Researcher: The target is a methyl-accepting chemotaxis protein from Methanomassiliicoccales, possibly a single domain, and the binder is an antibody Fv.

Target: MPDVKDVCQGPPRLSREDRDKIVSRIHSLLFWVGEVIPQDIVVGDRKVNLRDIVFDYIVRDSHTEEERREAETLARLLDDKIKEMEREIKHGDVTRAKACGLMNEARSLMRAVDELRSTSEKDDQIKYRELMGKVEDAKRWQEFLKEVR

Starting binder: VH: DVQLQESGPSLVKPSQTLSLTCSVTGDSITSHRQSWIRKFPGNRLEYMGYVNFFGETRYNPSLKSRISITRDTSKNQYYLDLNSVTTEDTATYYCANKILDYWGQGTLVTVSA VL: DIVLTQSPATLSVTPGNSVSLSCRASQSVREHLHWYQQKSHESPRLLIKFISQSISGIPSRFSGSGSGTDFTLSINSVETEDFGMYFCQQHFKSPATFGGGTKLEIK

Predicted complex (target, then binder):
Amino acid sequence: MPDVKDVCQGPPRLSREDRDKIVSRIHSLLFWVGEVIPQDIVVGDRKVNLRDIVFDYIVRDSHTEEERREAETLARLLDDKIKEMEREIKHGDVTRAKACGLMNEARSLMRAVDELRSTSEKDDQIKYRELMGKVEDAKRWQEFLKEVR
Amino acid sequence: DVQLQESGPSLVKPSQTLSLTCSVTGDSITSHRQSWIRKFPGNRLEYMGYVNFFGETRYNPSLKSRISITRDTSKNQYYLDLNSVTTEDTATYYCANKILDYWGQGTLVTVSA
Amino acid sequence: DIVLTQSPATLSVTPGNSVSLSCRASQSVREHLHWYQQKSHESPRLLIKFISQSISGIPSRFSGSGSGTDFTLSINSVETEDFGMYFCQQHFKSPATFGGGTKLEIK
């Protein structure tokens, strides 16, 4: 697998193959591990402090339905922004330096999306275990009633 | 250090709009929820509503037809407008952020003819 | 709306004694129950968040406990600066609501 530095070094003009390599690197977990979630970003025409929002969400064990909805809305808007960056890299009038800058930014946003969604999935798993416990309790109660009839 | 400061008139006539400003320093209003709370005579607190980090609002249903919360991210300020006030809206108004971790000093607004 | 009922409305205590303040929710607020202190002519101050989590700068004599619908703020060895109003607050479901408060006063 070629090194990210290799594709980001060279003349300003990008070939189609260079563009495809840069885009494929956005999705490699090895290259975005350790990326710093940006502090300020514009999504949906709104400025947000992404680092604070993500941090506040992931350090808590319990979230309200409002908070979960807000987190998923943010994740979806970040996905849209990442897709825009991919299109710019693939088809835009961008230099090699600009394309690699967009790649690095896209990877930092993908980390934010992963953190938000992984945390919400953890909540869903907890709720599932709680629901399944209630179902099993109800089943045990129904079996008990059958036996004492 | 996070600081919140309410400003606006201390006296408003019935049927007018009460308008307040919360100025925030030491934190960005794009990081957390920004809330308005009021305390009536007799020590009853009422949560009025918030604007979230996206600029989306949620209002107490008891106030929904009269309340508006807006913000200006370039000034790091957010605002309360309460329409058609009556003497029952006389209260100390507070701004607060996050899960109400930091509160402003409060501003007493009296609604009187 | 979730109603938070605080009791007692007034609690008279001699400094040095320990007290417990009650907050009961009309339906579960899970972990989203917070406690505030308000002294005369001051803004409310967050004491305890999420039932039992301590806040930097708050004396360790304040502690919280409970679950779901029944919550307690405990003050171990009340000091003279502790007198004032205490409120519980929930924001599990909108609108956020406050309890009616407990006044802690000198006996």

Where is the site?

Modeller: It spans a strand, a loop and helices, with acidic Glu66 and Glu70 near hydrophobic Ile53 and Leu74. Binder residues are marked HC or LC for heavy or light chain, unmarked residues are the target's, and numbering is sequential along each chain. All structures and outcomes here are computed, so real binding may differ.

Researcher: Consider HC p.Asn52Asp, in CDR-H2. Does it raise, lower or preserve binding?

Modeller: It sharply lowers predicted binding. The asparagine lies against Glu70 and hydrogen-bonds to it, whereas the mutant cannot be placed reliably. Aspartate lacks the amide donor and probably repels that glutamate.

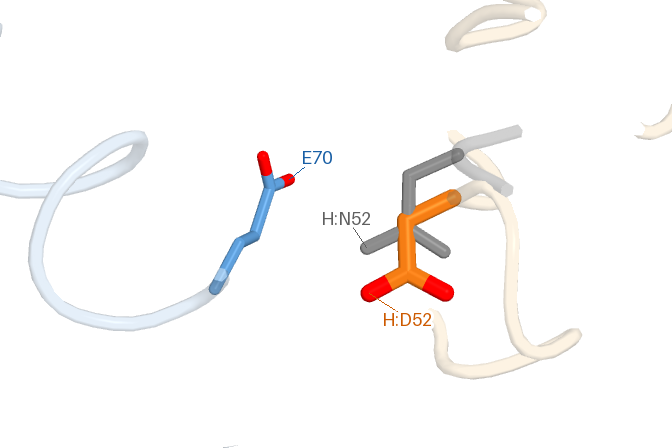
HC p.Asn52Asp beside Glu70, with the old side chain gray, the new one orange and the target blue. Only one of the repeated predictions is pictured each time, with dashes for its possible hydrogen bonds; a bond that most other predictions lack is treated as absent in the text.

Researcher: Assess whether neighbouring HC p.Phe53Leu damages binding.

Modeller: It does; modelled binding suffers badly. The ring rests on Ile53 and Glu70, while leucine only grazes them, Arg46 and Val48. It may be too small to fill the space.

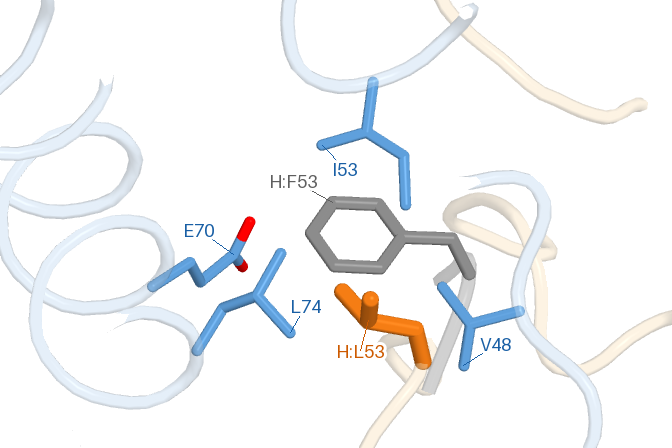
HC p.Phe53Leu with Val48, Ile53, Glu70 and Leu74.

Researcher: In the model, does LC p.Phe50Trp, in CDR-L2, tighten or loosen the complex?

Modeller: It loosens the modelled complex. Both rings lie against Arg60, but LC His32 loses its hydrogen bond to Ser62, perhaps displaced by the added bulk.

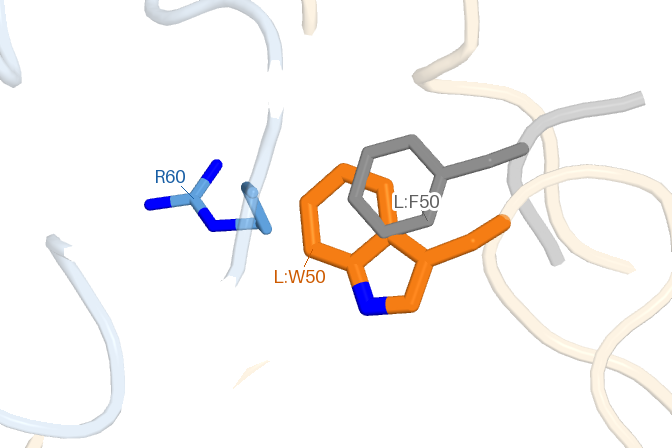
LC p.Phe50Trp beside Arg60.

Researcher: Consider HC p.Asn52Gly. Does binding rise, fall or hold?

Modeller: It is predicted to fall steeply. Glycine has no side chain to bond with or cover Glu70, and no dependable binding arrangement emerges.

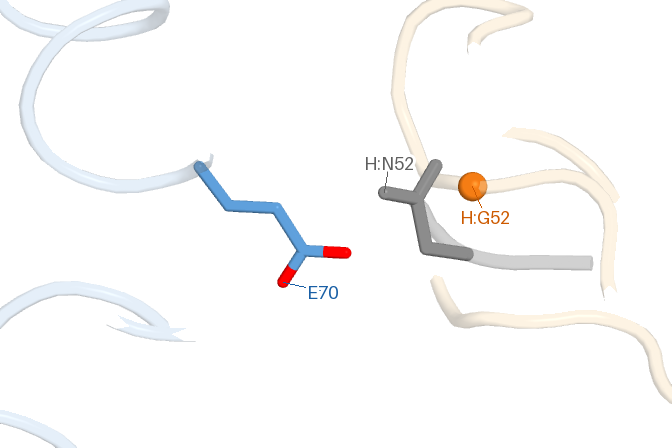
HC p.Asn52Gly beside Glu70.

Researcher: Does HC p.Ser31Asn, in CDR-H1, damage binding?

Modeller: It does; expected binding suffers greatly. Serine hydrogen-bonds to Asn49 and Asp52. Asparagine rests on Asn49 and bonds to its backbone but gives up Asp52, while HC Thr30 loses its packing against Lys47 and Val48. The larger residue seems to shift the loop.

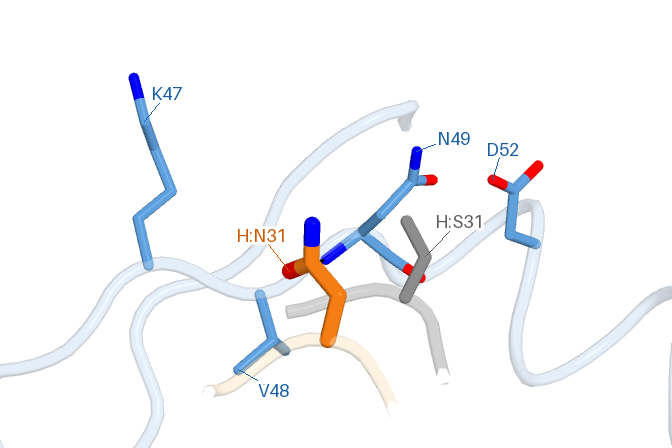
HC p.Ser31Asn with Lys47, Val48, Asn49 and Asp52.

Researcher: Does LC p.His91Arg, in CDR-L3, tighten or loosen the complex?

Modeller: It loosens the predicted complex. Histidine skims Thr64 and Glu66, and arginine only Thr64. The cost may be indirect: HC Ser31 lets go of Asp52, and HC Arg33 loses its salt bridge to Glu66.

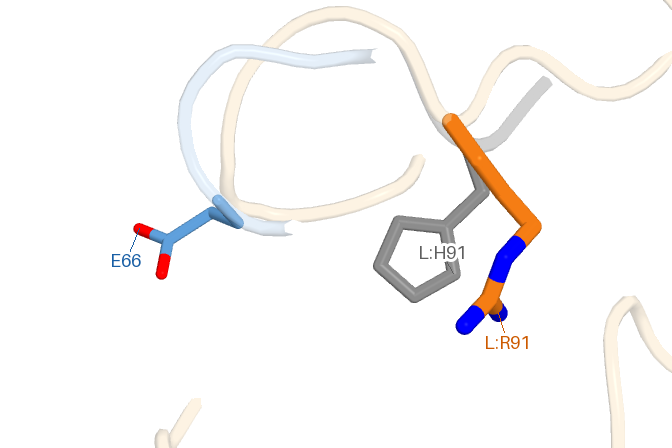
LC p.His91Arg beside Glu66.

Researcher: Consider HC p.Phe54Asn, in CDR-H2. What happens to binding?

Modeller: Computed binding drops sharply. The ring nestles among Val48, Thr73, Leu74 and Leu77, while the mutant's placement is uncertain. A polar amide probably suits this largely hydrophobic patch poorly.

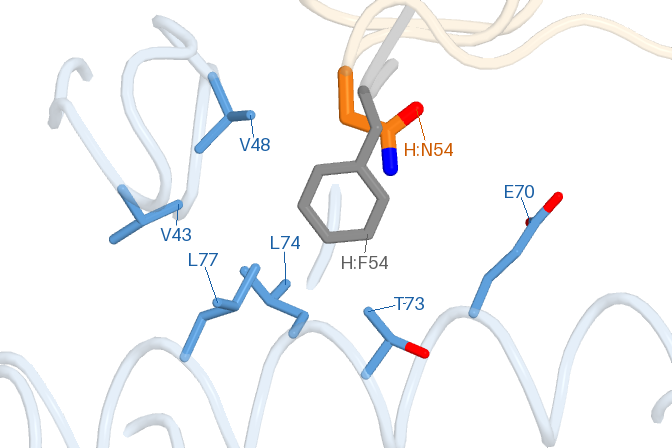
HC p.Phe54Asn overlaid on the baseline pose, with Val48, Thr73, Leu74 and Leu77.

Researcher: Assess whether HC p.Ser31Leu damages binding.

Modeller: It does, severely, in the prediction. Leucine cannot make serine's side-chain hydrogen bonds to Asn49 and Asp52, and it may crowd them. The model finds no convincing fit.

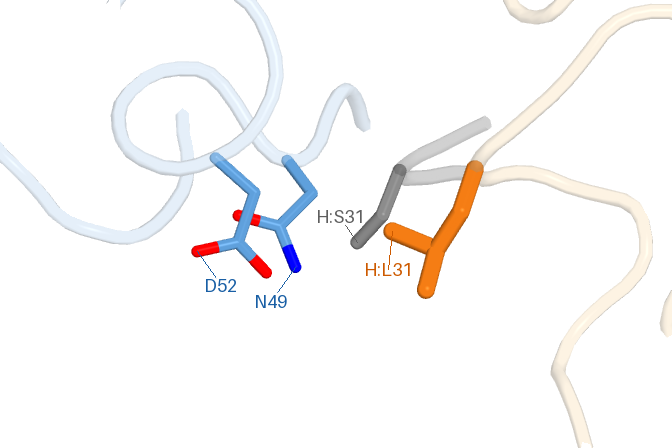
HC p.Ser31Leu with Asn49 and Asp52.

Researcher: Does LC p.Phe92Gln, in CDR-L3, tighten or loosen the complex?

Modeller: It tightens the modelled complex, and this mutant replaces the starting design as the baseline. Both residues merely brush Thr64. LC Arg30 gains hydrogen bonds to Ser62 and the His63 backbone, while Glu66 loses its salt bridge with HC Arg33 and its hydrogen bond with LC Ser94. That exchange does not clearly explain the gain.

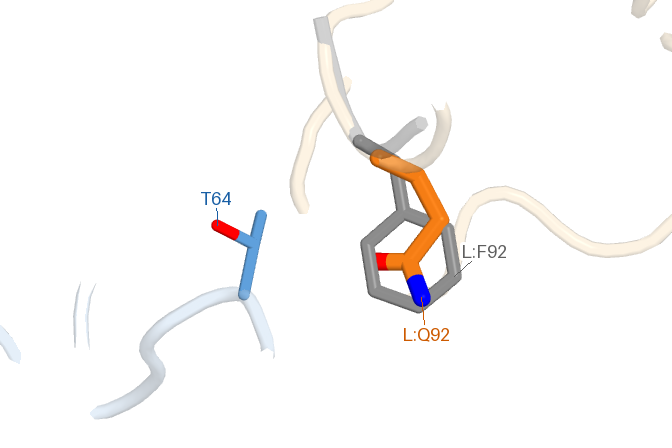
LC p.Phe92Gln beside Thr64.

Researcher: Consider HC p.Phe54Leu on that baseline. Does it raise, lower or preserve binding?

Modeller: It raises predicted binding, so the baseline now carries both mutations. In the preceding baseline, phenylalanine contacts Val43, Val48 and Leu77, and its backbone hydrogen-bonds to Arg46. Leucine settles instead on Thr73 and Leu74, where a branched hydrophobic side chain may fit the helix better.

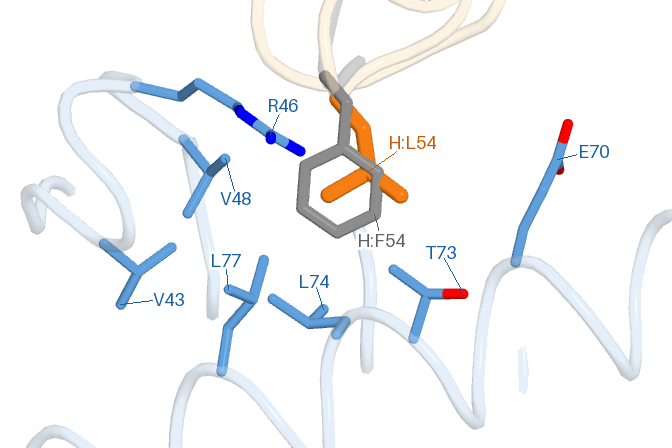
HC p.Phe54Leu with Val43, Arg46, Val48, Thr73, Leu74 and Leu77.

Researcher: Does HC p.Leu54Tyr damage binding?

Modeller: It does; computed binding suffers heavily. Tyrosine keeps Thr73 and restores the backbone bond to Arg46, but loses Leu74. Its longer, hydroxyl-tipped side chain probably fits this patch less well.

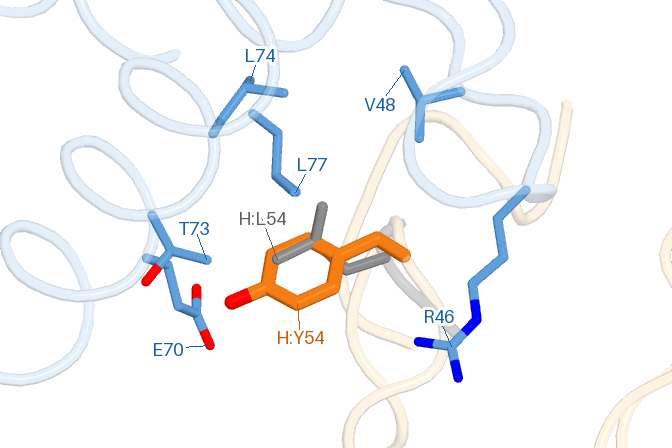
HC p.Leu54Tyr with Arg46, Thr73, Leu74 and Leu77.

Researcher: Does HC p.Arg33Ser, in CDR-H1, tighten or loosen the complex?

Modeller: It greatly loosens the predicted complex. Arginine forms a salt bridge with Glu70, whereas serine makes no lasting contact. HC Phe53 also leaves Glu70, and LC His91 loses a hydrogen bond to Glu67. New contacts, including HC Tyr50 with Glu66 and Glu70, apparently cannot compensate.

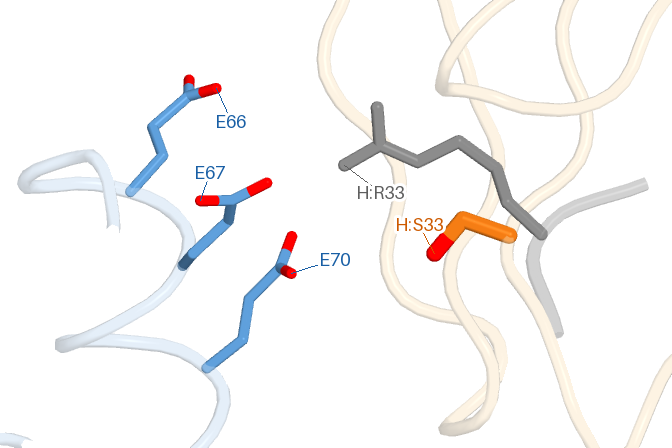
HC p.Arg33Ser with Glu66, Glu67 and Glu70.

Researcher: Consider HC p.Arg33Thr. Does binding rise, fall or hold?

Modeller: It falls in the model, though less than with serine. Threonine likewise loses the Glu70 bridge and finds no stable partner, and HC Leu54 slips off Leu74. Both mutants suggest that this acidic patch favors a long, positive side chain here.

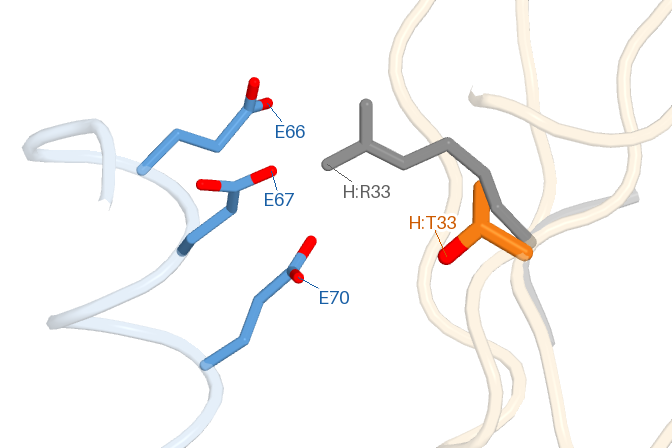
HC p.Arg33Thr with Glu66, Glu67 and Glu70.

Researcher: Assess whether HC p.Arg58Gln, in CDR-H2, damages binding.

Modeller: It doesn't; predicted binding is about the same, and the baseline keeps arginine. The salt bridge with Glu66 gives way to a glancing contact, and HC Leu54 loses Leu74. This bridge appears dispensable, and losing Leu74 is apparently not always costly.

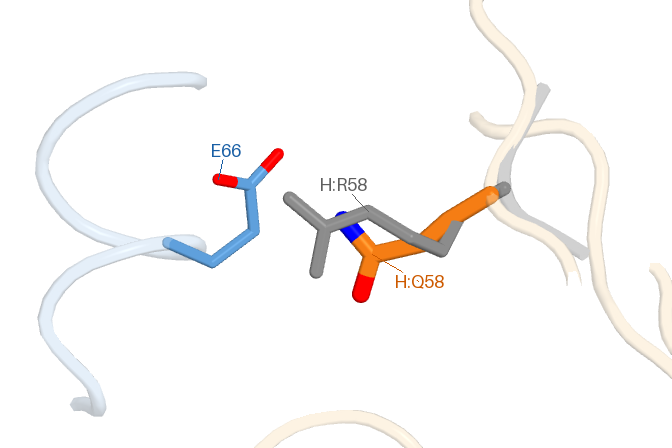
HC p.Arg58Gln beside Glu66.

Researcher: Does HC p.Asn52Lys tighten or loosen the complex?

Modeller: It loosens the computed complex drastically, leaving no trustworthy arrangement. Although lysine's charge complements Glu70, it does not substitute for asparagine's hydrogen bond and close fit. Together with aspartate and glycine, this suggests that size and bonding geometry matter here.

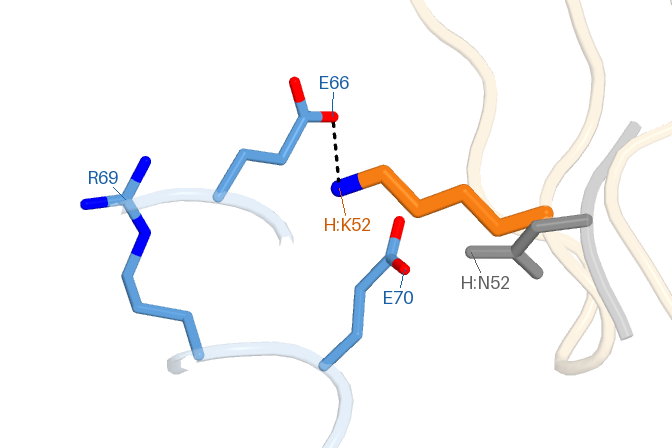
HC p.Asn52Lys with Glu66, Arg69 and Glu70.

Researcher: Consider HC p.Leu54Ser. Does it raise, lower or preserve binding?

Modeller: It lowers expected binding by a large margin. Leucine's packing against Thr73 and Leu74 dwindles to faint contact with Arg46 and Thr73, and HC Thr30 rearranges along the target strand. Serine is probably too small and polar.

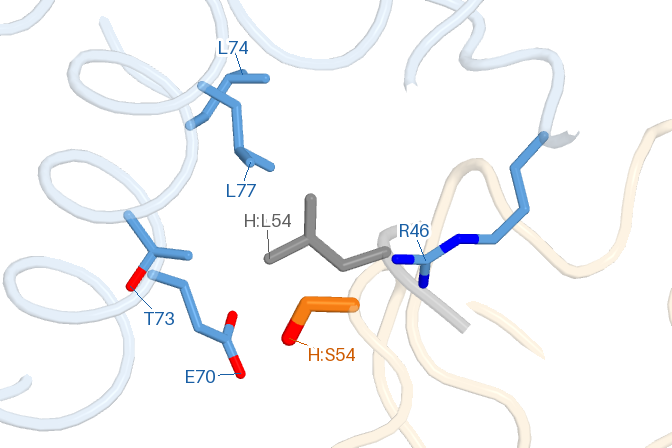
HC p.Leu54Ser with Arg46, Thr73, Leu74 and Leu77.

Researcher: Which design is best overall?

Modeller: The baseline carrying LC p.Phe92Gln and HC p.Phe54Leu, which is predicted to bind far better than the starting design.

Its sequence: VH: DVQLQESGPSLVKPSQTLSLTCSVTGDSITSHRQSWIRKFPGNRLEYMGYVNFLGETRYNPSLKSRISITRDTSKNQYYLDLNSVTTEDTATYYCANKILDYWGQGTLVTVSA VL: DIVLTQSPATLSVTPGNSVSLSCRASQSVREHLHWYQQKSHESPRLLIKFISQSISGIPSRFSGSGSGTDFTLSINSVETEDFGMYFCQQHQKSPATFGGGTKLEIK

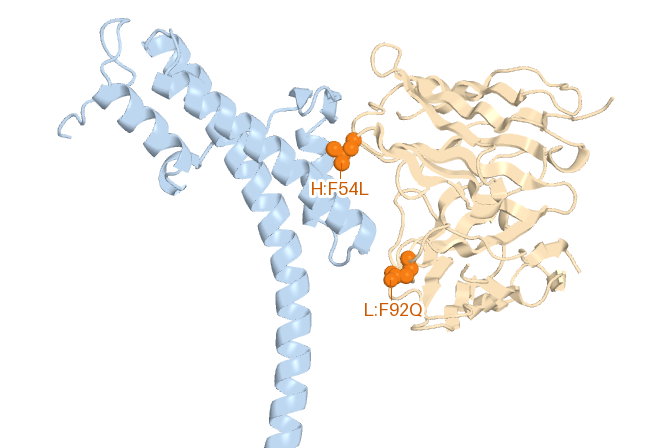
The final complex, with the target pale blue, the binder pale orange, and LC Gln92 and HC Leu54 as orange spheres.

Researcher: What does this target want from a binder?

Modeller: The predictions favor engaging Glu70 with both a neutral amide, HC Asn52, and a long positive side chain, HC Arg33. They favor small, polar HC Ser31 at Asn49 and Asp52, aromatic HC Phe53 against Ile53, Glu70 and Leu74, and branched, hydrophobic HC Leu54 on Thr73 and Leu74. In the light chain, they prefer LC Phe50 to tryptophan against Arg60, LC His91 to arginine, and LC Gln92 to phenylalanine, the last for unclear reasons. HC Arg58 tolerates glutamine.

They disfavor enlarging HC Ser31, shortening HC Arg33, shrinking HC Phe53, replacing HC Asn52 with a charged residue or glycine, and putting small polar residues or tyrosine at HC position 54. Even at this acidic site, added positive charge is not enough for a predicted gain.